The target was a DNA alkylation repair enzyme from Chloroflexota, possibly a single domain of it: MNLFEKLPLAYKKAVEWSSRNEEFVKRAGFTLMSRLAVSDKKAEDEKFVEFFPCIKKESADSRNYVKKAVNWALRQIGKRNLNLNKMVIKVGEEIYSLDSKSARWIASDALRELKSEKLLVFKN

The starting binder was an antibody Fv: VH: EVQLVESGGGLVQPGGSLKLSCAASGFDISTYAIHWVRQASGKGLEWVGRIYLFDGIVATAYAASMRGRLTISRDDSKNTAFLQMNSLKSDDTAMYYCVILSLEWGQQWGQGTLVTVSS VL: DIVMTQSPLSLSVTPGEPASISCRSSQSLLEDDDINFLEWYLQKPGQSPQPLIYLASSRHSGVPDRFSGSGSGTDFTLKIIRVEAEDAGTYYCMQLGDGRRTFGQGTRLEIK

Computed backbone of the complex, before any changes:
Amino acid sequence: MNLFEKLPLAYKKAVEWSSRNEEFVKRAGFTLMSRLAVSDKKAEDEKFVEFFPCIKKESADSRNYVKKAVNWALRQIGKRNLNLNKMVIKVGEEIYSLDSKSARWIASDALRELKSEKLLVFKN
Amino acid sequence: EVQLVESGGGLVQPGGSLKLSCAASGFDISTYAIHWVRQASGKGLEWVGRIYLFDGIVATAYAASMRGRLTISRDDSKNTAFLQMNSLKSDDTAMYYCVILSLEWGQQWGQGTLVTVSS
Amino acid sequence: DIVMTQSPLSLSVTPGEPASISCRSSQSLLEDDDINFLEWYLQKPGQSPQPLIYLASSRHSGVPDRFSGSGSGTDFTLKIIRVEAEDAGTYYCMQLGDGRRTFGQGTRLEIK
Repeated sequence: MNLFEKLPLAYKKAVEWSSRNEEFVKRAGFTLMSRLAVSDKKAEDEKFVEFFPCIKKESADSRNYVKKAVNWALRQIGKRNLNLNKMVIKVGEEIYSLDSKSARWIASDALRELKSEKLLVFKN
Repeated sequence: EVQLVESGGGLVQPGGSLKLSCAASGFDISTYAIHWVRQASGKGLEWVGRIYLFDGIVATAYAASMRGRLTISRDDSKNTAFLQMNSLKSDDTAMYYCVILSLEWGQQWGQGTLVTVSS
Repeated sequence: DIVMTQSPLSLSVTPGEPASISCRSSQSLLEDDDINFLEWYLQKPGQSPQPLIYLASSRHSGVPDRFSGSGSGTDFTLKIIRVEAEDAGTYYCMQLGDGRRTFGQGTRLEIK
């Protein structure tokens, strides 16, 4: 099967893998979310909104590869368009409220980029 | 307009209790951690505690100096947070602010409510 | 708790001249060799504190570019290139590296 025939399965795999306890499987789940956000130009926003519960839940995982992958997924989704940007900023503020060092870093780093002047262009 | 308005301050005797309110307007407080910060006259700012709601779980934290004497709570139907203070001491005399602290310009401070603890 | 120490505690500056305020934390505020969880605030007389700098060096929206933050780990600095009369007030640093928030003692800036 080619990539276009596998896209629905890729969305399901991303969620499935992100729920696993194995560090590198969980990392792979969030990496796949990031790749889908970059590569699937035609996807509706709903596809990425469905990732938010996973992103929020796993933001407290302090393992470095997981922390970085969760951050990357959040950033790439928030860069897709203005609607997702606004939603991700709100998700980031929710993550920031957690009493978790990993969560605060994930949100701080992501929102620093997503609110930057580079992104203001597509907001206008 | 986004606003936070504190109320419930006043004069109280040592050993007494007060309940402060923080009413929010222009936004929904459910998304944010709500902090209480105090400032004694001529002194610096001191964090008192905070409350947040995440994934259906309410979590609170308090400064060590205030532990056991404070309860921070919220009523989402009123868009309001509360600070219950018990066993008040003279060194609790201060202006009390509620604050939403965020990474960006989601930060909002109220004007404060004065608590005076005096015999 | 992480202790925040500011210096000087009071500073008097002629308009147009620079000002520099130091903040030291008892523990590193640096996460992942990348982000410092340190903020700067200005409290003008009779007002609530207002944010100036977040993440040690990023200016909040609407803050003039004469304000800059720098530093990493345990040592941080707020600089004002050319002080203006409206800059008078008390400056605070605040840490959020441990999930609690603690403030420095404040630095009162007076304009000559």

Numbering is sequential along each chain. Binder residues carry the label VH or VL, and unlabelled residues belong to the target. All structures were modelled, and every statement about binding is a prediction from those models, not a measurement.

The site was mostly helical, with a short loop from Leu98 to Ser100. VH Tyr32 lay against Glu93, VH Tyr52 and Phe54 met Leu98 and its neighbours, and VH Arg50 formed a salt bridge with Asp99. VH Leu103 sat among Tyr96, Ala107, Ser108 and Leu111. VL Ile35 and Phe37 packed around Trp105, while acidic VL residues paired with Lys67, Lys68 and Arg112. Each round was built on and compared with the baseline, the best design up to that point.

## Round 1

VH L103V, VL L96V and VL G97A together left computed binding about level. The shorter VH Val103 kept Tyr96 and Leu111, lost Ala107 and Ser108, and gained a backbone hydrogen bond to Glu93. Both VL positions still bonded to Arg104 through the backbone, which may explain why their side chains could vary. The baseline stayed.

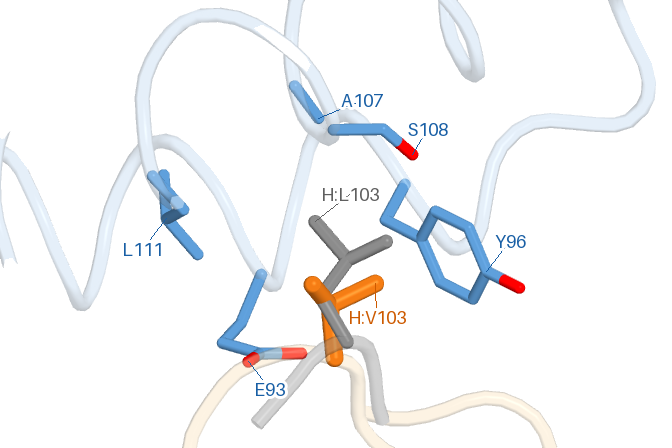
VH L103V with Glu93, Tyr96, Ala107, Ser108 and Leu111, showing the old side chain in gray, the new one in orange and target residues in blue. In every panel, a dashed line is a polar contact in that particular model; the text follows the consensus of the predictions, so the two can differ.

## Round 2

With VH Y52D, VH L103N and VL R101L, computed binding went down sharply, and no reliable pose emerged. VH Tyr52 had packed on Ser97 and Leu98, and VH Leu103 on a largely nonpolar patch, whereas VL Arg101 had no stable contact. Putting polar groups at the packing positions was a plausible cause, though no mutation was tested alone.

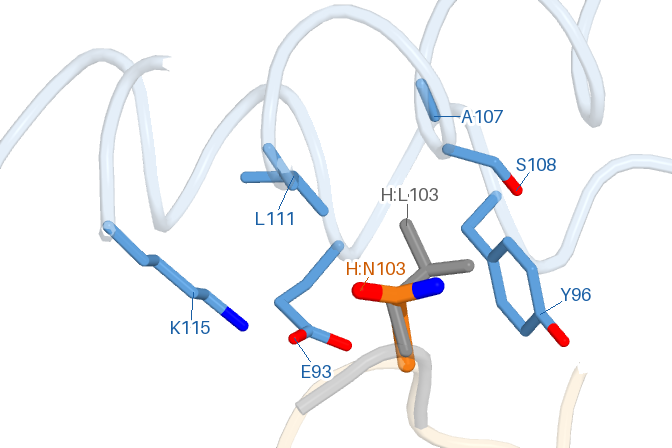
VH L103N with Glu93, Tyr96, Ala107, Ser108, Leu111 and Lys115.

## Round 3

VL F37W made no appreciable difference to computed binding. Tryptophan packed on Arg104 and Trp105 as phenylalanine had, while nearby contacts shifted in both directions. The position appeared to accept a larger aromatic ring without profiting from it, and the mutation was not kept.

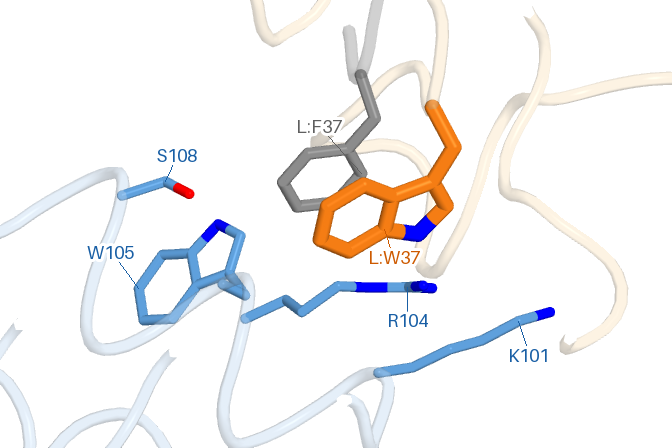
VL F37W with Lys101, Arg104, Trp105 and Ser108.

## Round 4

After VH Y52L, VL D32G and VL L96V, computed binding held steady. VH Leu52 retained Leu98 but not Ser97, and VL Gly32 gave up the salt bridges to Lys67 and Lys68. VL Val96 added packing on Arg104, and VL Glu39 gained a hydrogen bond to Tyr96. Either the lost contacts mattered little or the gains offset them. The baseline was unchanged.

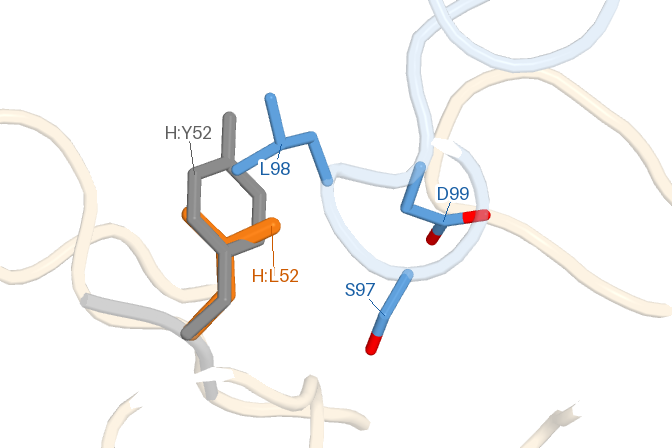
VH Y52L with Ser97, Leu98 and Asp99, the old binder laid onto the new pose.

## Round 5

Combining VH F54Y, VL E39K and VL D98N sent computed binding far down, leaving no dependable pose. VH Phe54 had packed on Lys56, Glu94, Ile95 and Leu98, where an added hydroxyl might have been hard to bury. The VL residues had only grazed the target, but both mutations removed negative charge near a face rich in lysine and arginine. These effects could not be separated.

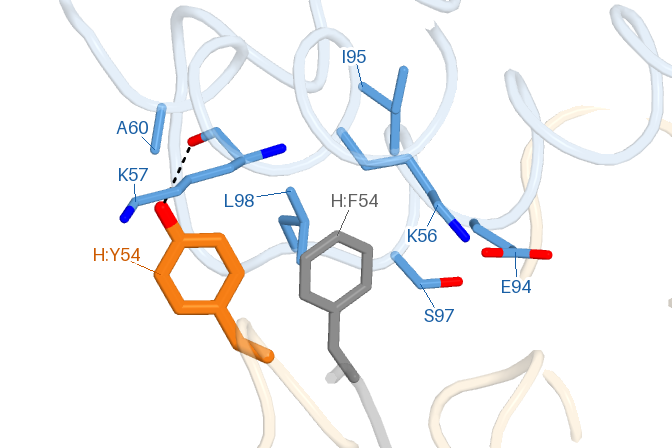
VH F54Y with Lys56, Lys57, Ala60, Glu94, Ile95, Ser97 and Leu98.

## Round 6

VL D34L alone brought computed binding down. The aspartate had formed a salt bridge with Arg112, despite lying close to the like-charged Asp109. Leucine packed on Trp105 instead, and the salt bridge from VL Glu31 to Lys67 also disappeared. A purely nonpolar side chain seemed a poor match for this charged edge of the site.

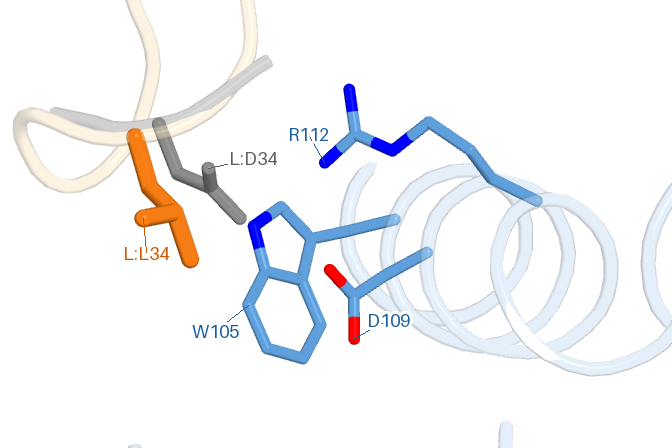
VL D34L with Trp105, Asp109 and Arg112.

## Round 7

Computed binding went down steeply with VH S102N, VH E104P and VL G99R, and the complex could not be placed with confidence. The original residues had made only marginal or like-charge contacts, so lost contacts explained little. Proline may have distorted CDR-H3, or the new arginine may have been repelled by Arg104.

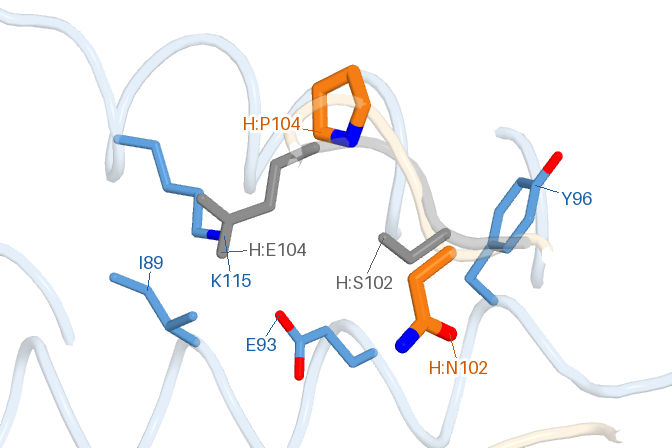
VH E104P and VH S102N with Ile89, Glu93, Tyr96 and Lys115.

## Round 8

VH S102D, VL E31R and VL E39G produced a large fall in computed binding, with no trustworthy pose. VL Glu31 had paired with Lys67 and packed on Lys101 and Trp105, so arginine there would have faced positive charges. VH Asp102 would likewise have brought an acid near Glu93. Either mismatch could have contributed, as could losing the light touch of VL Glu39 on Tyr96.

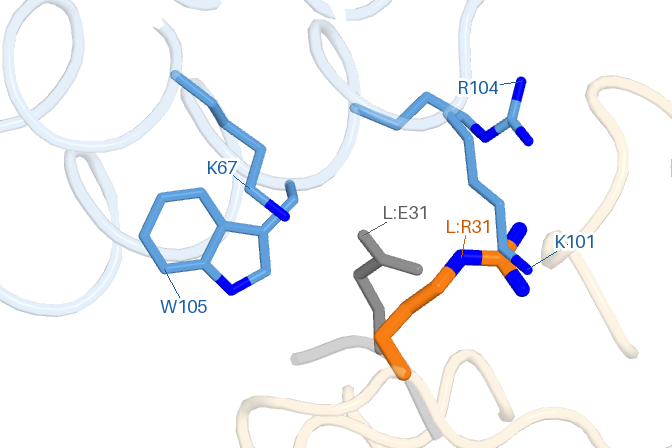
VL E31R with Lys67, Lys101, Arg104 and Trp105, the variant laid onto the earlier design's pose.

## Round 9

When VH S102R, VL I35T and VL F37N were introduced, computed binding went far down and the pose became uncertain. VL Ile35 and Phe37 had together covered Arg104, Trp105, Ser108, Asp109 and Arg112. Smaller, more polar side chains probably covered this helix poorly, although the bulky arginine in VH may have shared responsibility.

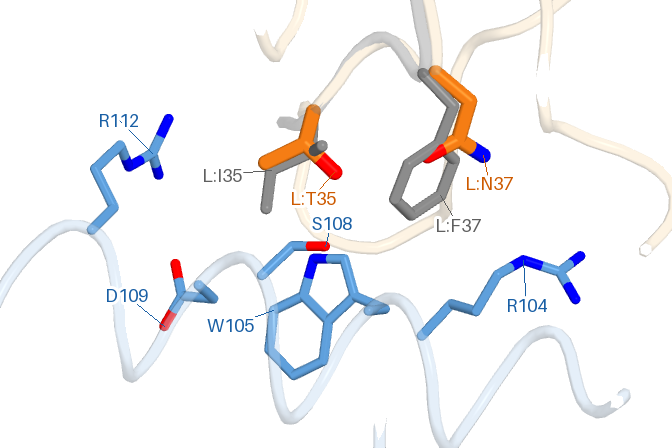
VL I35T and VL F37N with Arg104, Trp105, Ser108, Asp109 and Arg112, the variant laid onto the earlier design's pose.

## Round 10

The set VH Y32V, VH L103R and VL R101F lowered computed binding and gave no well-defined pose. It removed the ring that had rested on Glu93 and put a long, charged side chain where leucine had met Tyr96, Ala107 and Leu111. Both VH mutations were likelier causes than the one in VL, which replaced a residue without lasting target contact.

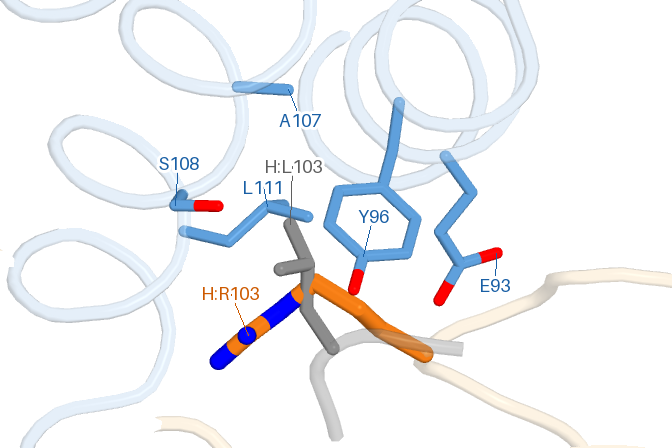
VH L103R with Glu93, Tyr96, Ala107, Ser108 and Leu111.

## Round 11

On its own, VH Y32D drove computed binding sharply down, and no credible pose remained. Tyrosine had packed against Glu93. Aspartate presumably both removed that packing surface and set a negative charge beside the glutamate.

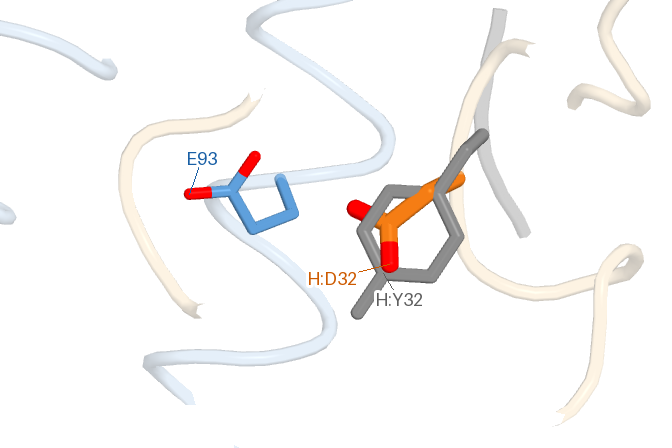
VH Y32D with Glu93.

## Round 12

With VH T31P, computed binding went up. Threonine had packed on Lys90, whereas proline packed on Glu94 and formed a backbone-to-backbone hydrogen bond with it. Because proline restricts the backbone, it may have held CDR-H1 in a shape that suited this helix. This design became the baseline.

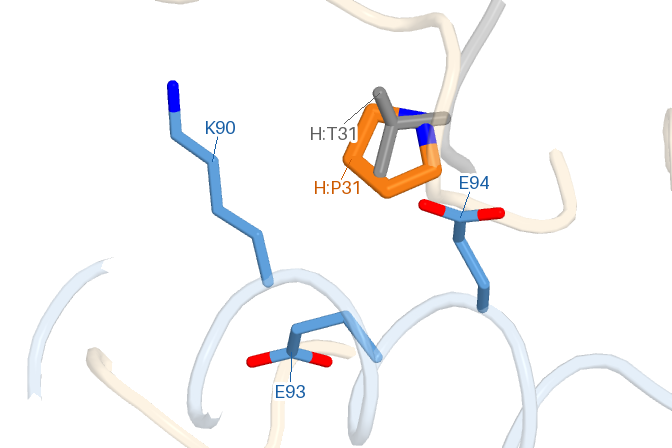
VH T31P with Lys90, Glu93 and Glu94.

## Round 13

VH Y32N, VH Y52N and VL D98R took computed binding down from the new baseline. The asparagines traded aromatic packing for hydrogen bonds, VH Asn32 to Glu93 and VH Asn52 to Ser97, and position 52 lost Leu98 and its bond to the Asp99 backbone. VL Arg98 landed near the like-charged Lys101, and VL Glu31 lost its salt bridge to Lys67. The new hydrogen bonds apparently did not compensate.

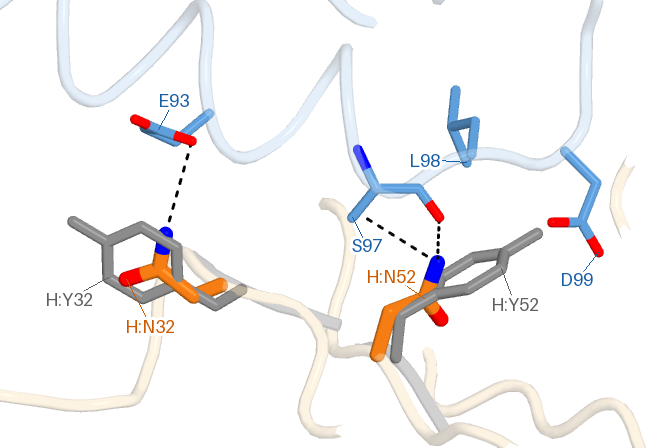
VH Y52N and VH Y32N with Glu93, Ser97, Leu98 and Asp99.

## Round 14

A large drop in computed binding followed VH F54E, VH E104Y and VL I35D. VH Glu54 kept only Leu98, losing Lys56 and Glu94. VH Tyr104 packed on Lys115 but lacked the glutamate's backbone hydrogen bonds to Glu93 and Lys115. VL Asp35 bonded to Ser108 and Arg112 but no longer packed on Trp105. Taken together, the new polar contacts seemed a poor exchange for the lost packing and backbone bonds.

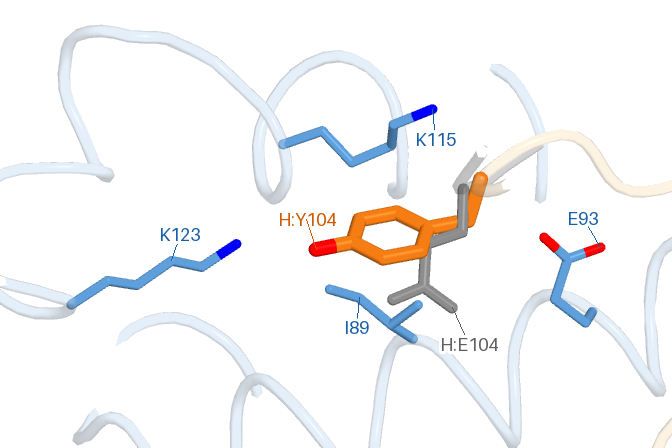
VH E104Y with Ile89, Glu93, Lys115 and Lys123.

## Round 15

For VH R50H, VH S102R and VL D32I, computed binding also went far down. VH His50 lost the salt bridge to Asp99, and VH Arg102 only brushed Glu93, to which serine had hydrogen-bonded in this baseline. VL Ile32 replaced salt bridges to Lys67 and Lys68 with packing. Since those bridges had been lost without net harm in round 4, the VH mutations were the stronger suspects.

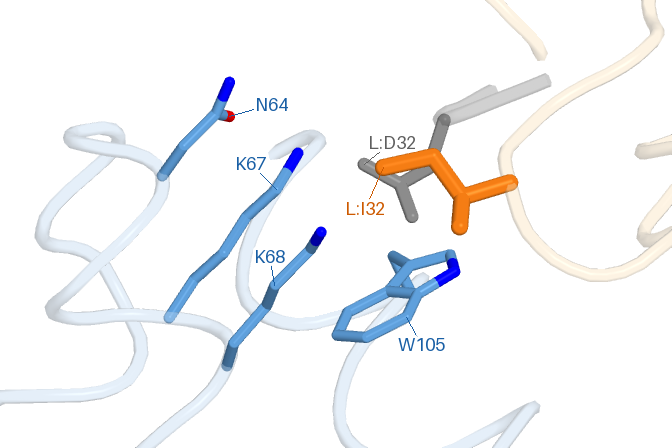
VL D32I with Asn64, Lys67, Lys68 and Trp105.

## Round 16

VH E104S, VL D32G and VL G97L raised computed binding. VH Ser104 kept the backbone hydrogen bonds to Glu93 and Lys115 and replaced a like-charge encounter with Glu93 by a further hydrogen bond. VL Leu97 packed on Lys101 in place of a backbone bond to Arg104, while VL Gly32 again surrendered its salt bridges. Relief of the repulsion was a plausible, though not isolated, source of the gain. All three mutations entered the baseline.

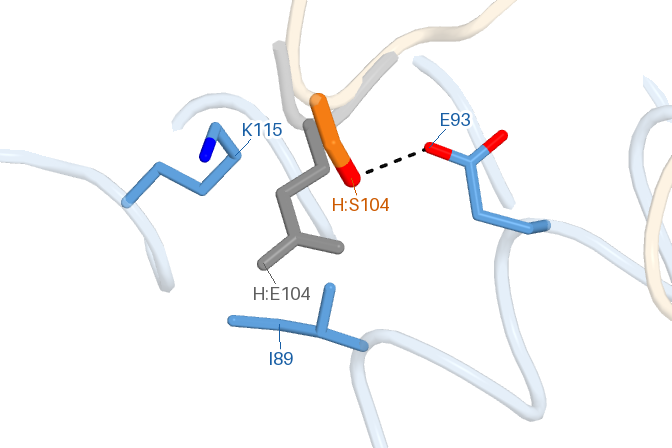
VH E104S with Ile89, Glu93 and Lys115.

## Round 17

Computed binding went up with VH L103I, VL D34N and VL R101F. VH Ile103 lost Ser108 but preserved the packing on Tyr96, Ala107 and Leu111. VL Asn34 gave up the Arg112 salt bridge, kept a hydrogen bond to Trp105 and gained one to Asp109, which aspartate had faced with like charge. VL Phe101 made no stable contact but removed a positive charge near Arg104. Reduced repulsion may again have helped, and all three were kept.

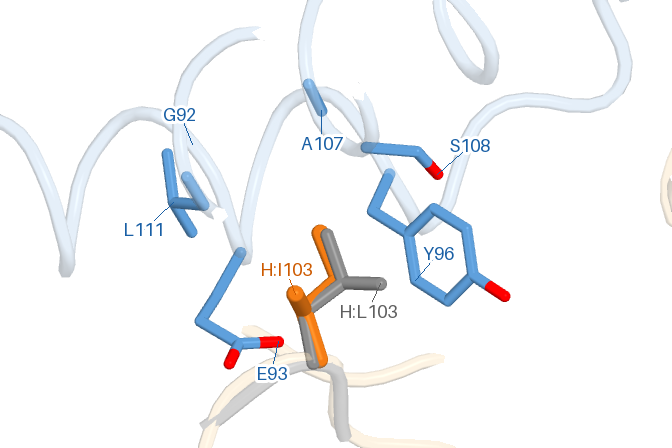
VH L103I with Gly92, Glu93, Tyr96, Ala107, Ser108 and Leu111.

## The final design and the target's preferences

The best design was that of round 17: VH: EVQLVESGGGLVQPGGSLKLSCAASGFDISPYAIHWVRQASGKGLEWVGRIYLFDGIVATAYAASMRGRLTISRDDSKNTAFLQMNSLKSDDTAMYYCVILSISWGQQWGQGTLVTVSS VL: DIVMTQSPLSLSVTPGEPASISCRSSQSLLEGDNINFLEWYLQKPGQSPQPLIYLASSRHSGVPDRFSGSGSGTDFTLKIIRVEAEDAGTYYCMQLLDGRFTFGQGTRLEIK

It carried VH T31P, L103I and E104S, with VL D32G, D34N, G97L and R101F. Its computed binding was far above that of the start, and its interface was modelled with confidence. VL Leu97 had regained the backbone bond to Arg104. VH Pro31 no longer showed a steady contact, leaving its benefit only partly explained.

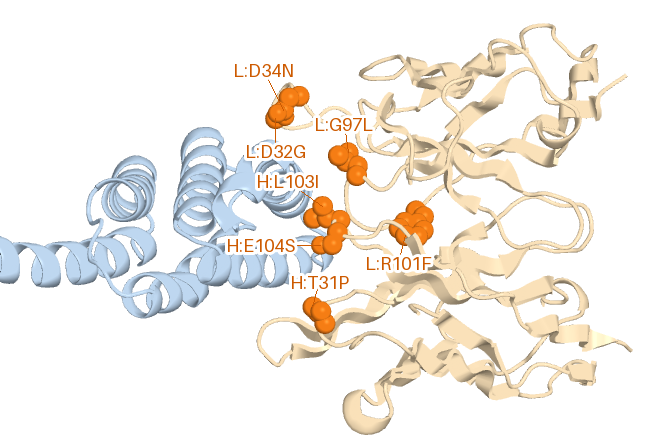
The whole final complex, with the target in pale blue, the binder in pale orange and side chains that differ from the start as orange spheres.

The predictions favored nonpolar packing at the centre of the interface: leucine or isoleucine at VH 103 against Tyr96, Ala107 and Leu111, and isoleucine at VL 35 with an aromatic ring at VL 37 around Trp105. They also favored keeping VH Tyr32 on Glu93, and large hydrophobic or aromatic side chains at VH 52 and 54 beside Leu98.

Around that core, the best models placed small or neutral hydrogen-bonding residues near the target's acids, with serine at VH 102 and 104 by Glu93 and asparagine at VL 34 by Asp109. They retained the salt bridges from VH Arg50 to Asp99 and from VL Glu31 to Lys67, while those from VL 32 and 34 appeared dispensable.

The predictions argued against like charges near Glu93, Asp109, Lys67, Lys101 or Arg104, against leucine at VL 34, and against small polar or charged replacements for the packing residues. Most of these preferences were inferred from combined mutations, and only those at VH 31, VH 32, VL 34 and VL 37 rested on single changes.